# Mutating a minibinder against a Curtobacterium DUF1508 protein

The target is a DUF1508 domain-containing protein from Curtobacterium.

Target sequence: MQAITWRHDSGAHWTARRDGIVVGTIDQGQGYELHSTDGTIRGSHNSLGNAQAQLDAWAAWTIGPDRS

Starting binder sequence: SLRQQRRFFARRIRRTVRALERAARRGAPPSTVSRLLQRLIRLLRQLRRVSRGRLRRRVRHTIPVVVRVARDPDAAKNISGVANLTRPAIKGV

In silico complex, binder last:
Amino acid sequence: MQAITWRHDSGAHWTARRDGIVVGTIDQGQGYELHSTDGTIRGSHNSLGNAQAQLDAWAAWTIGPDRS
Amino acid sequence: SLRQQRRFFARRIRRTVRALERAARRGAPPSTVSRLLQRLIRLLRQLRRVSRGRLRRRVRHTIPVVVRVARDPDAAKNISGVANLTRPAIKGV
Repeated sequence: MQAITWRHDSGAHWTARRDGIVVGTIDQGQGYELHSTDGTIRGSHNSLGNAQAQLDAWAAWTIGPDRS
Repeated sequence: SLRQQRRFFARRIRRTVRALERAARRGAPPSTVSRLLQRLIRLLRQLRRVSRGRLRRRVRHTIPVVVRVARDPDAAKNISGVANLTRPAIKGV
């Protein structure tokens, strides 16, 4: 299972992928707004790094062996 | 029992998360937010010690995020993220 890969798509938009599948996004407005694509995780942060850390932690719960 | 201990710490974690959300909403002083985050870290570490399997994994990965936020001079702006990570991490306890 691959770890999360982050891509800066545009000035205010980032996507997170796992195994080629988009699993979350960050949009910058007044702060950084994180959303997972399955709707289970969202969060507001004052920095990109904090927003990424939230999703990375959540993904670590779900990235482990899918068949275990 | 370990099950009772997990439930005890999870209740206190939920209470602390609610207090953090209130503090952030009300514009509480940074010192208040810092104290609540330090309490949350302590409780998560205690819960980790009595947890196994998926719960332990979720708590183990949650703690560094809370620590990172606690070091941020503007920590209050990240409390939505802390709450929305922590609550699912301990869901079902």

Every structure and binding outcome here is computed, and none is measured.

## Trial 1: R57Q and L85M

The starting design is the first reference for comparison. Its Arg57, in helix 3, hydrogen-bonds to the backbone of target Ala60, and its Leu85, in helix 4, rests against target Ala57, Trp58 and Trp61.

The binder bearing R57Q and L85M is predicted to stick far worse than the reference. It finds no reliable placement on the target, so new contacts cannot be read, and either mutation could be responsible.

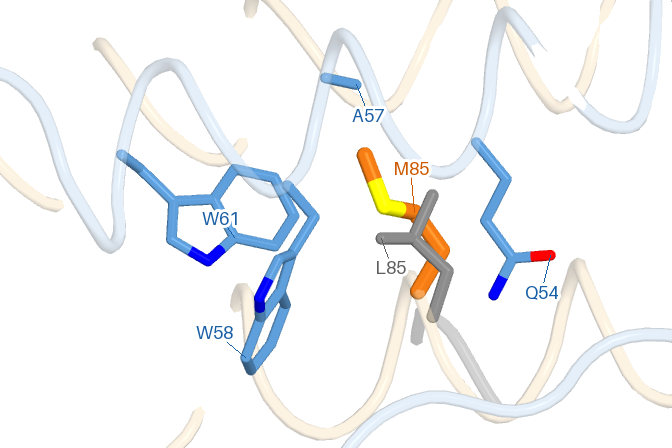
L85M beside target Gln54, Ala57, Trp58 and Trp61, with the old side chain gray, the new one orange and target residues blue. These views use one predicted model apiece and draw its polar contacts as dashes; only those that persist from model to model count as bonds in the text.

## Trial 2: V65P and K77A

Binder Val65, in helix 3, touches target Ala53, while binder Lys77, in helix 4, touches target Asn46.

This variant is expected to bind far less tightly than the reference. Both contacts survive and Pro65 also reaches target Ala57, but binder Arg57 loses its hydrogen bond. Proline lacks a backbone NH and may distort the helix, although K77A could contribute too.

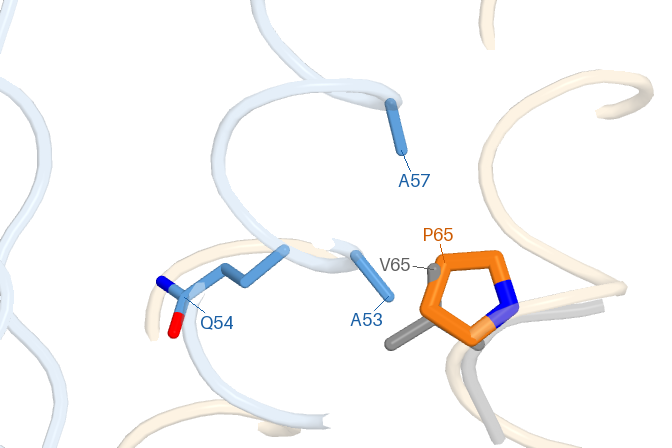
V65P beside target Ala53, Gln54 and Ala57.

## Trial 3: H61F and N78D

Binder His61, in helix 3, lies against target Ala57 and Ala60. Binder Asn78, in helix 4, hydrogen-bonds to target His45, Asn46 and Asn50.

Together, H61F and N78D improve predicted affinity, and this variant becomes the reference. Phe61 contacts target Ala60. Asp78 keeps hydrogen bonds to target His45, Asn50 and the Asn46 backbone, and binder Gly81 gains a backbone bond with target Ser44. Phenylalanine plausibly suits the nonpolar surface and a carboxylate the cluster of donors, but their contributions cannot be separated.

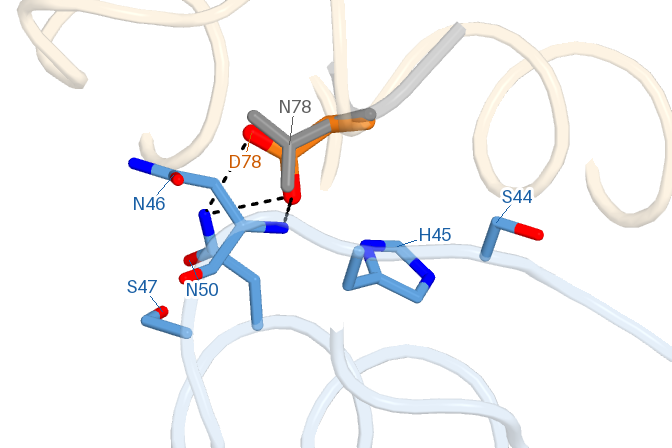
N78D among target Ser44, His45, Asn46, Ser47 and Asn50.

## Trial 4: L85I and A89K

In helix 4 of the reference, Leu85 meets target Gln54, Ala57, Trp58 and Trp61, and Ala89 also touches that tryptophan at position 61.

With L85I and A89K, the binder is modelled as sticking far worse, and no dependable complex emerges. Isoleucine branches closer to the backbone than leucine and may fit poorly. Alternatively, a long, charged lysine may crowd target Trp61.

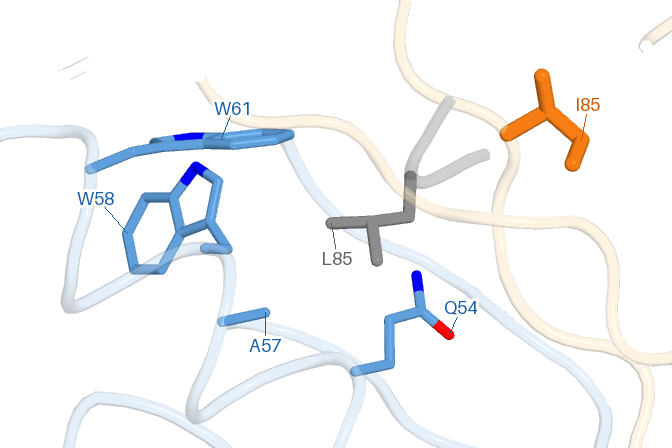
L85I, overlaid on the reference pose, with target Gln54, Ala57, Trp58 and Trp61.

## Trial 5: V17L and Q46R

Neither binder Val17, in helix 1, nor binder Gln46, in helix 2, makes a lasting contact with the target.

The variant is predicted to bind less tightly than the reference. The new residues also stay clear of the target, so the contacts do not explain the loss. An effect on the binder's own fold is possible.

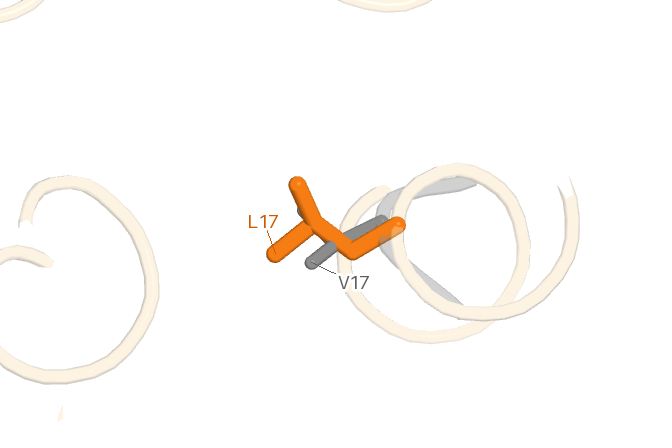
V17L, with no target residue near enough to show.

## Trial 6: Q38R and D78S

Binder Gln38, in helix 2, has no regular target partner. Binder Asp78 sits against target His45, Asn46 and Asn50, hydrogen-bonding to the first and last and to the Asn46 backbone.

The pair greatly weakens predicted affinity. Ser78 still hydrogen-bonds to all of these residues but packs only against His45, and binder Leu85 loses touch with target Trp58. The smaller, neutral serine may fill the site less well. Arg38 stays off the target, though an indirect effect remains possible.

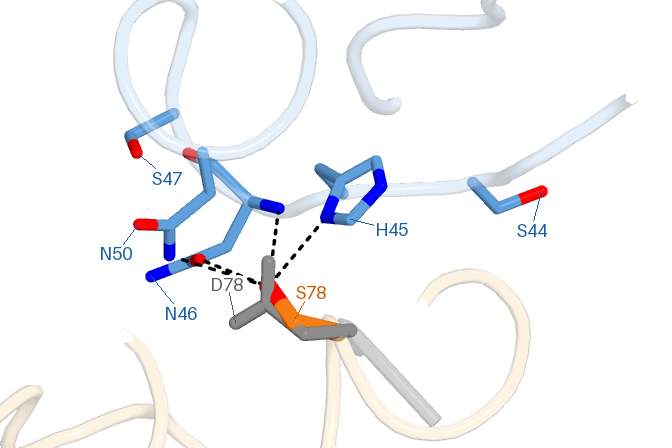
D78S among target Ser44, His45, Asn46, Ser47 and Asn50.

## Trial 7: A24V

Binder Ala24 lies in helix 1, without steady contact with the target.

The binder bearing A24V is predicted to stick far worse than the reference. Val24 does not engage the target either, and the backbone bond between binder Gly81 and target Ser44 disappears. That alone hardly explains so large a drop. Valine is bulkier and less favorable in helices than alanine, so it may disturb the scaffold.

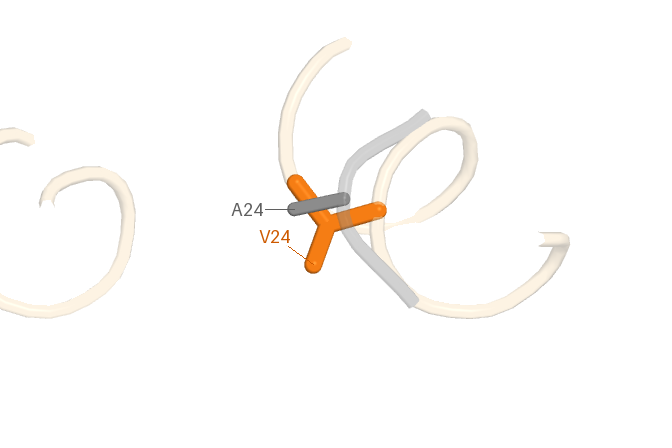
A24V, with no target residue within drawing range.

## Trial 8: F61Y and D72S

Binder Phe61 touches target Ala60. Binder Asp72, in the loop before helix 4, hydrogen-bonds to target Asn46 and Asn50.

This variant is expected to bind about as tightly as the reference, which stays unchanged. Tyr61 covers target Ala57, Ala60 and Trp61. Ser72 keeps only the Asn50 bond, while the backbone of binder Pro73 picks up target Asn46. Both mutations may be tolerated, or a gain from one may offset a loss from the other.

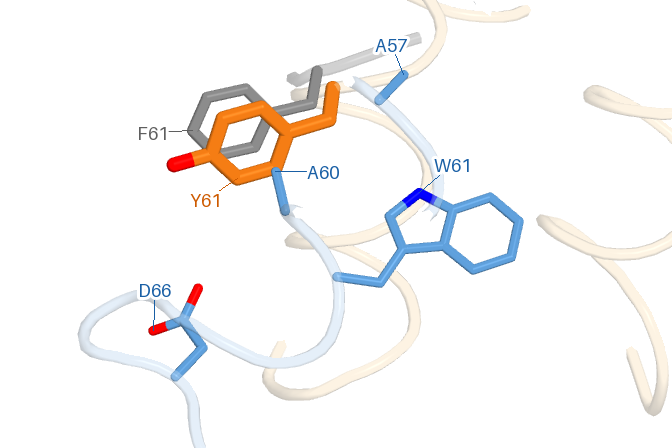
F61Y beside target Ala57, Ala60, Trp61 and Asp66.

## Trial 9: R57H and R58N

Binder Arg57 and Arg58, neighbors in helix 3, both lean on target Trp61, and Arg57 also bonds to the target's Ala60 backbone.

These mutations weaken predicted affinity. His57 preserves its predecessor's contacts and adds target Gly64 and Pro65, while Asn58 touches target Trp61 and bonds to it through its own backbone. A longer set of contacts need not mean a better design. Losing arginine's positive charge near the aromatic ring may matter more.

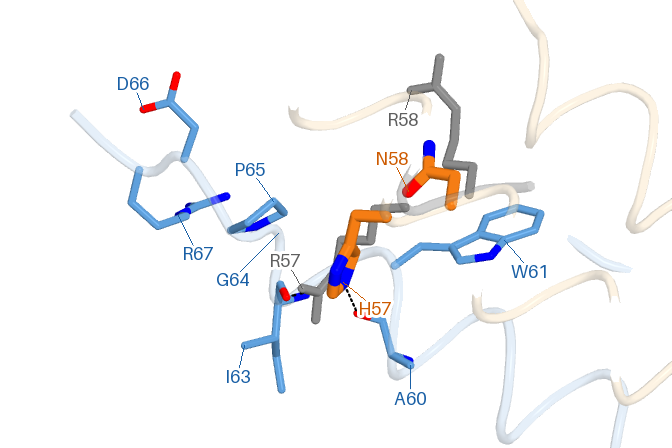
R57H and R58N beside target Ala60, Trp61, Gly64, Pro65 and Asp66.

## Trial 10: R58L

This mutation changes only binder Arg58, whose partner is target Trp61.

The binder bearing R58L is predicted to stick far worse than the reference. Leu58 still touches the tryptophan, so nonpolar contact is apparently insufficient. Arginine can offer a cation–π interaction that neither leucine nor asparagine can, which would fit both trials, though the contacts do not establish it.

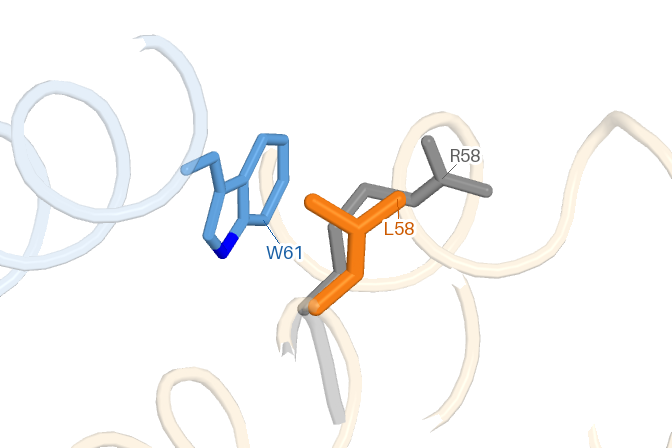
R58L beside target Trp61.

## Trial 11: P88E

Binder Pro88, in helix 4, only grazes target Trp61.

Taken alone, P88E is expected to make binding far tighter, and the variant becomes the reference, retaining H61F and N78D. Glu88 lies against Thr40 and Ile41 in a target loop, as well as Trp61. Binder Phe61 now reaches target Trp61, the backbone of binder Arg58 bonds to it, and binder Gly81 trades its bond with target Ser44 for one with Gln54.

The longer side chain probably helps span this surface, and removing proline may let helix 4 settle better. No salt bridge appears, so the gain cannot simply be assigned to charge.

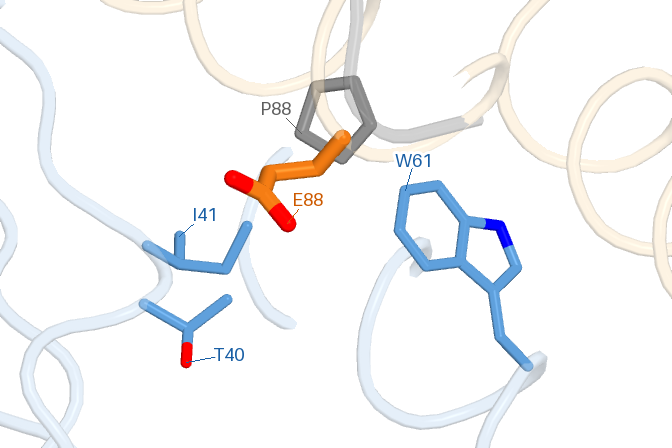
P88E beside target Thr40, Ile41 and Trp61.

## Trial 12: G53Y and D72E

Both positions lie in binder loops. Gly53 has no persistent target contact, while Asp72 hydrogen-bonds to target Asn46 and Asn50.

The pair sharply weakens predicted affinity and leaves the binder without a credible docked position. The loop may need glycine's flexibility, or glutamate may overshoot the asparagines. The trial cannot distinguish these explanations.

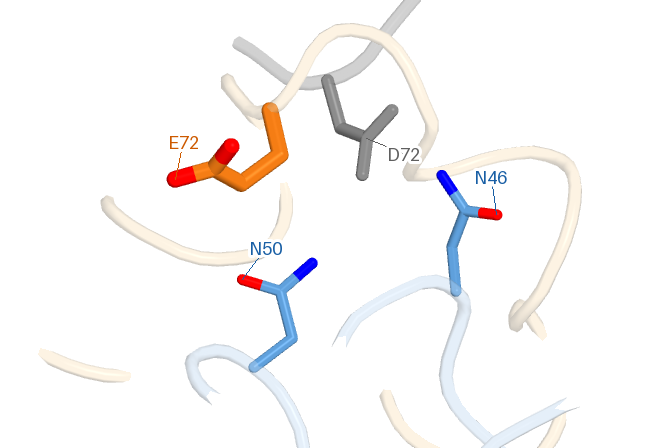
D72E, overlaid on the reference pose, with target Asn46 and Asn50.

## Trial 13: S80D and L85R

In binder helix 4, Ser80 hydrogen-bonds to the backbone of target Ser44, and Leu85 nestles against target Gln54, Ala57, Trp58 and Trp61.

Bearing both mutations, the binder is predicted to stick far worse, with no trustworthy pose. Arginine would bring charge into a largely nonpolar patch, and aspartate cannot donate a hydrogen bond as serine can. Either could be costly.

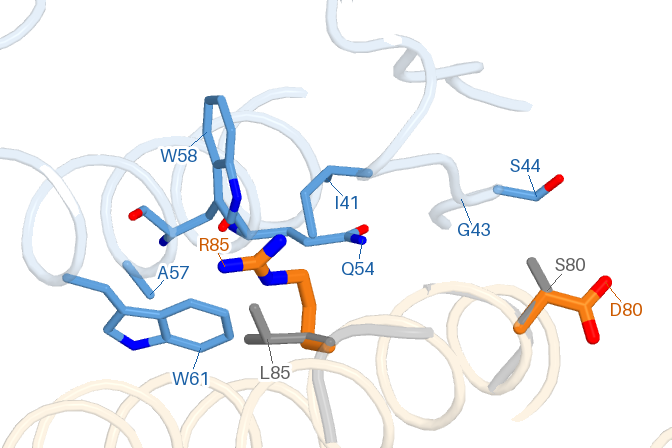
L85R and S80D, overlaid on the reference pose, with target Ile41, Ser44, Gln54, Ala57, Trp58 and Trp61.

## Trial 14: R57Y and S80T

Binder Arg57 bonds to the target's Ala60 backbone and now touches target Asp66. Binder Ser80 bonds to the target's Ser44 backbone.

This variant is expected to bind far less tightly than the reference, and its placement is unresolved. Tyrosine gives up a flexible, positive side chain near an acidic residue. Threonine keeps the hydroxyl, but its extra methyl may crowd the target strand.

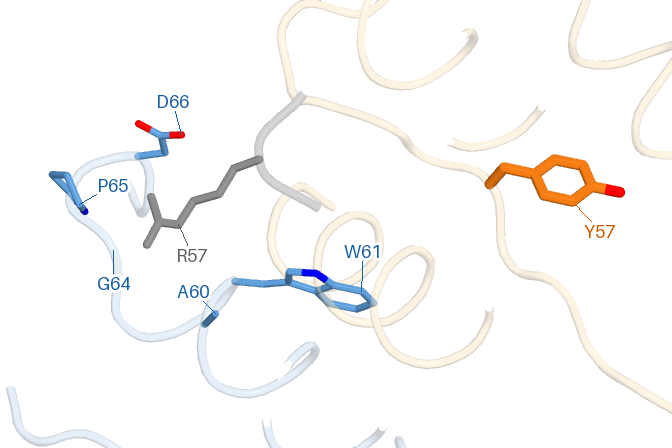
R57Y, overlaid on the reference pose, with target Ala60, Trp61, Gly64, Pro65 and Asp66.

## Trial 15: V65K and D78T

Binder Val65 sits on target Ala53, and binder Asp78 engages target His45, Asn46 and Asn50.

Predicted affinity falls steeply, and no convincing complex forms. Lysine may be too long and polar for the alanine surface, while threonine, like serine earlier, removes the carboxylate. Neither mutation can be singled out.

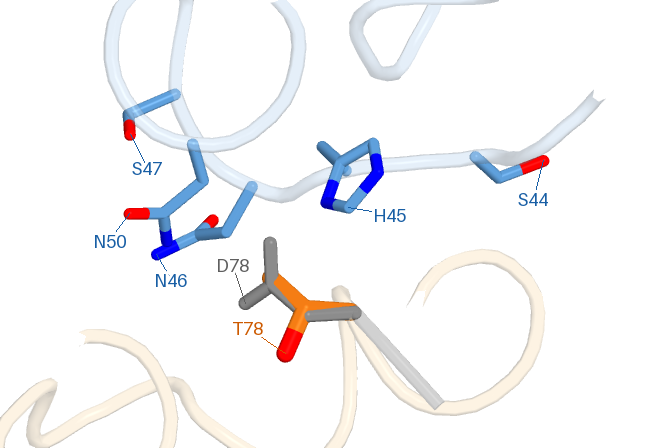
D78T, overlaid on the reference pose, with target Ser44, His45, Asn46, Ser47 and Asn50.

## Trial 16: V65I

Here binder Val65, in contact with target Ala53, gains one carbon.

The binder bearing V65I is predicted to stick worse than the reference. Ile65 reaches target Ala57 as well as Ala53, but binder Phe61 loses Ala57, and binder Arg68 no longer packs against target Gly49 and Asn50. The added bulk may displace its neighbors along helix 3.

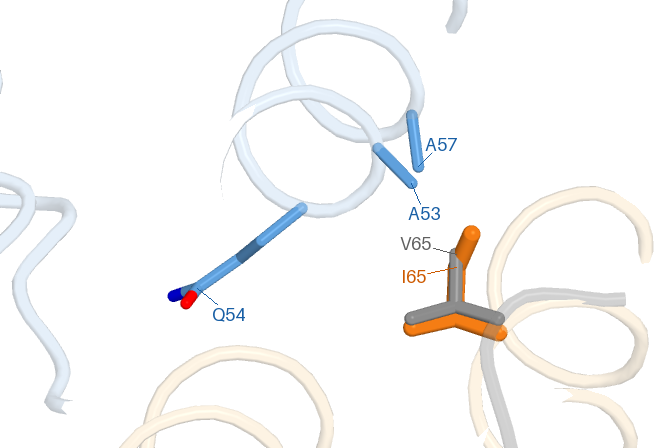
V65I beside target Ala53, Gln54 and Ala57.

## The best design and what the target wants

The best design comes from trial 11 and carries H61F, N78D and P88E. It is predicted to bind far better than the start, with a confidently modelled interface.

Final binder sequence: SLRQQRRFFARRIRRTVRALERAARRGAPPSTVSRLLQRLIRLLRQLRRVSRGRLRRRVRFTIPVVVRVARDPDAAKDISGVANLTREAIKGV

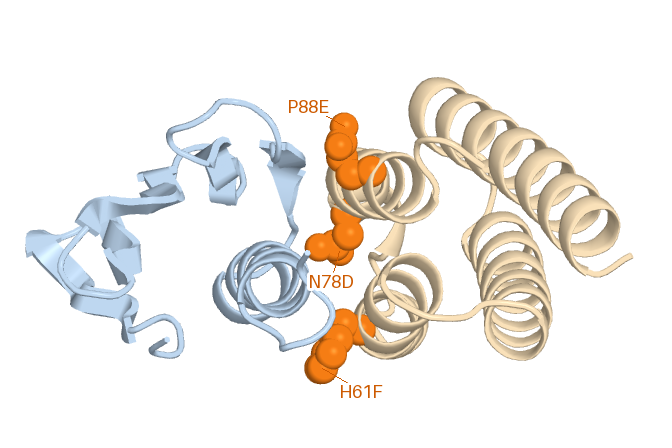
The final complex, with the target pale blue, the binder pale orange and the mutated side chains as orange spheres.

Along the target helix bearing Ala53, Ala57, Ala60 and Trp61, the predictions favor close nonpolar packing from binder Val65, an aromatic residue at 61, Leu85 and Ala89. They also favor keeping binder Arg58 against target Trp61 and binder Arg57 near target Ala60 and Asp66. The clearest gain comes from glutamate in place of proline at binder position 88, reaching target Thr40 and Ile41.

Around target His45, Asn46 and Asn50, the predictions favor hydrogen-bonding side chains: binder Asp78, supported by Arg68 and Asp72, with Ser72 apparently tolerable alongside Tyr61. Binder Ser80 and Asn84 bond to the target backbone at Ser44 and Arg42, although Asn84 and Arg68 are never varied.

Single mutations argue against leucine at binder position 58, extra bulk at 65 and valine at 24, even though that last position is off the interface. Paired mutations suggest, less firmly, avoiding proline or lysine at 65, serine or threonine at 78, and replacements for Arg57, Ser80 or Leu85.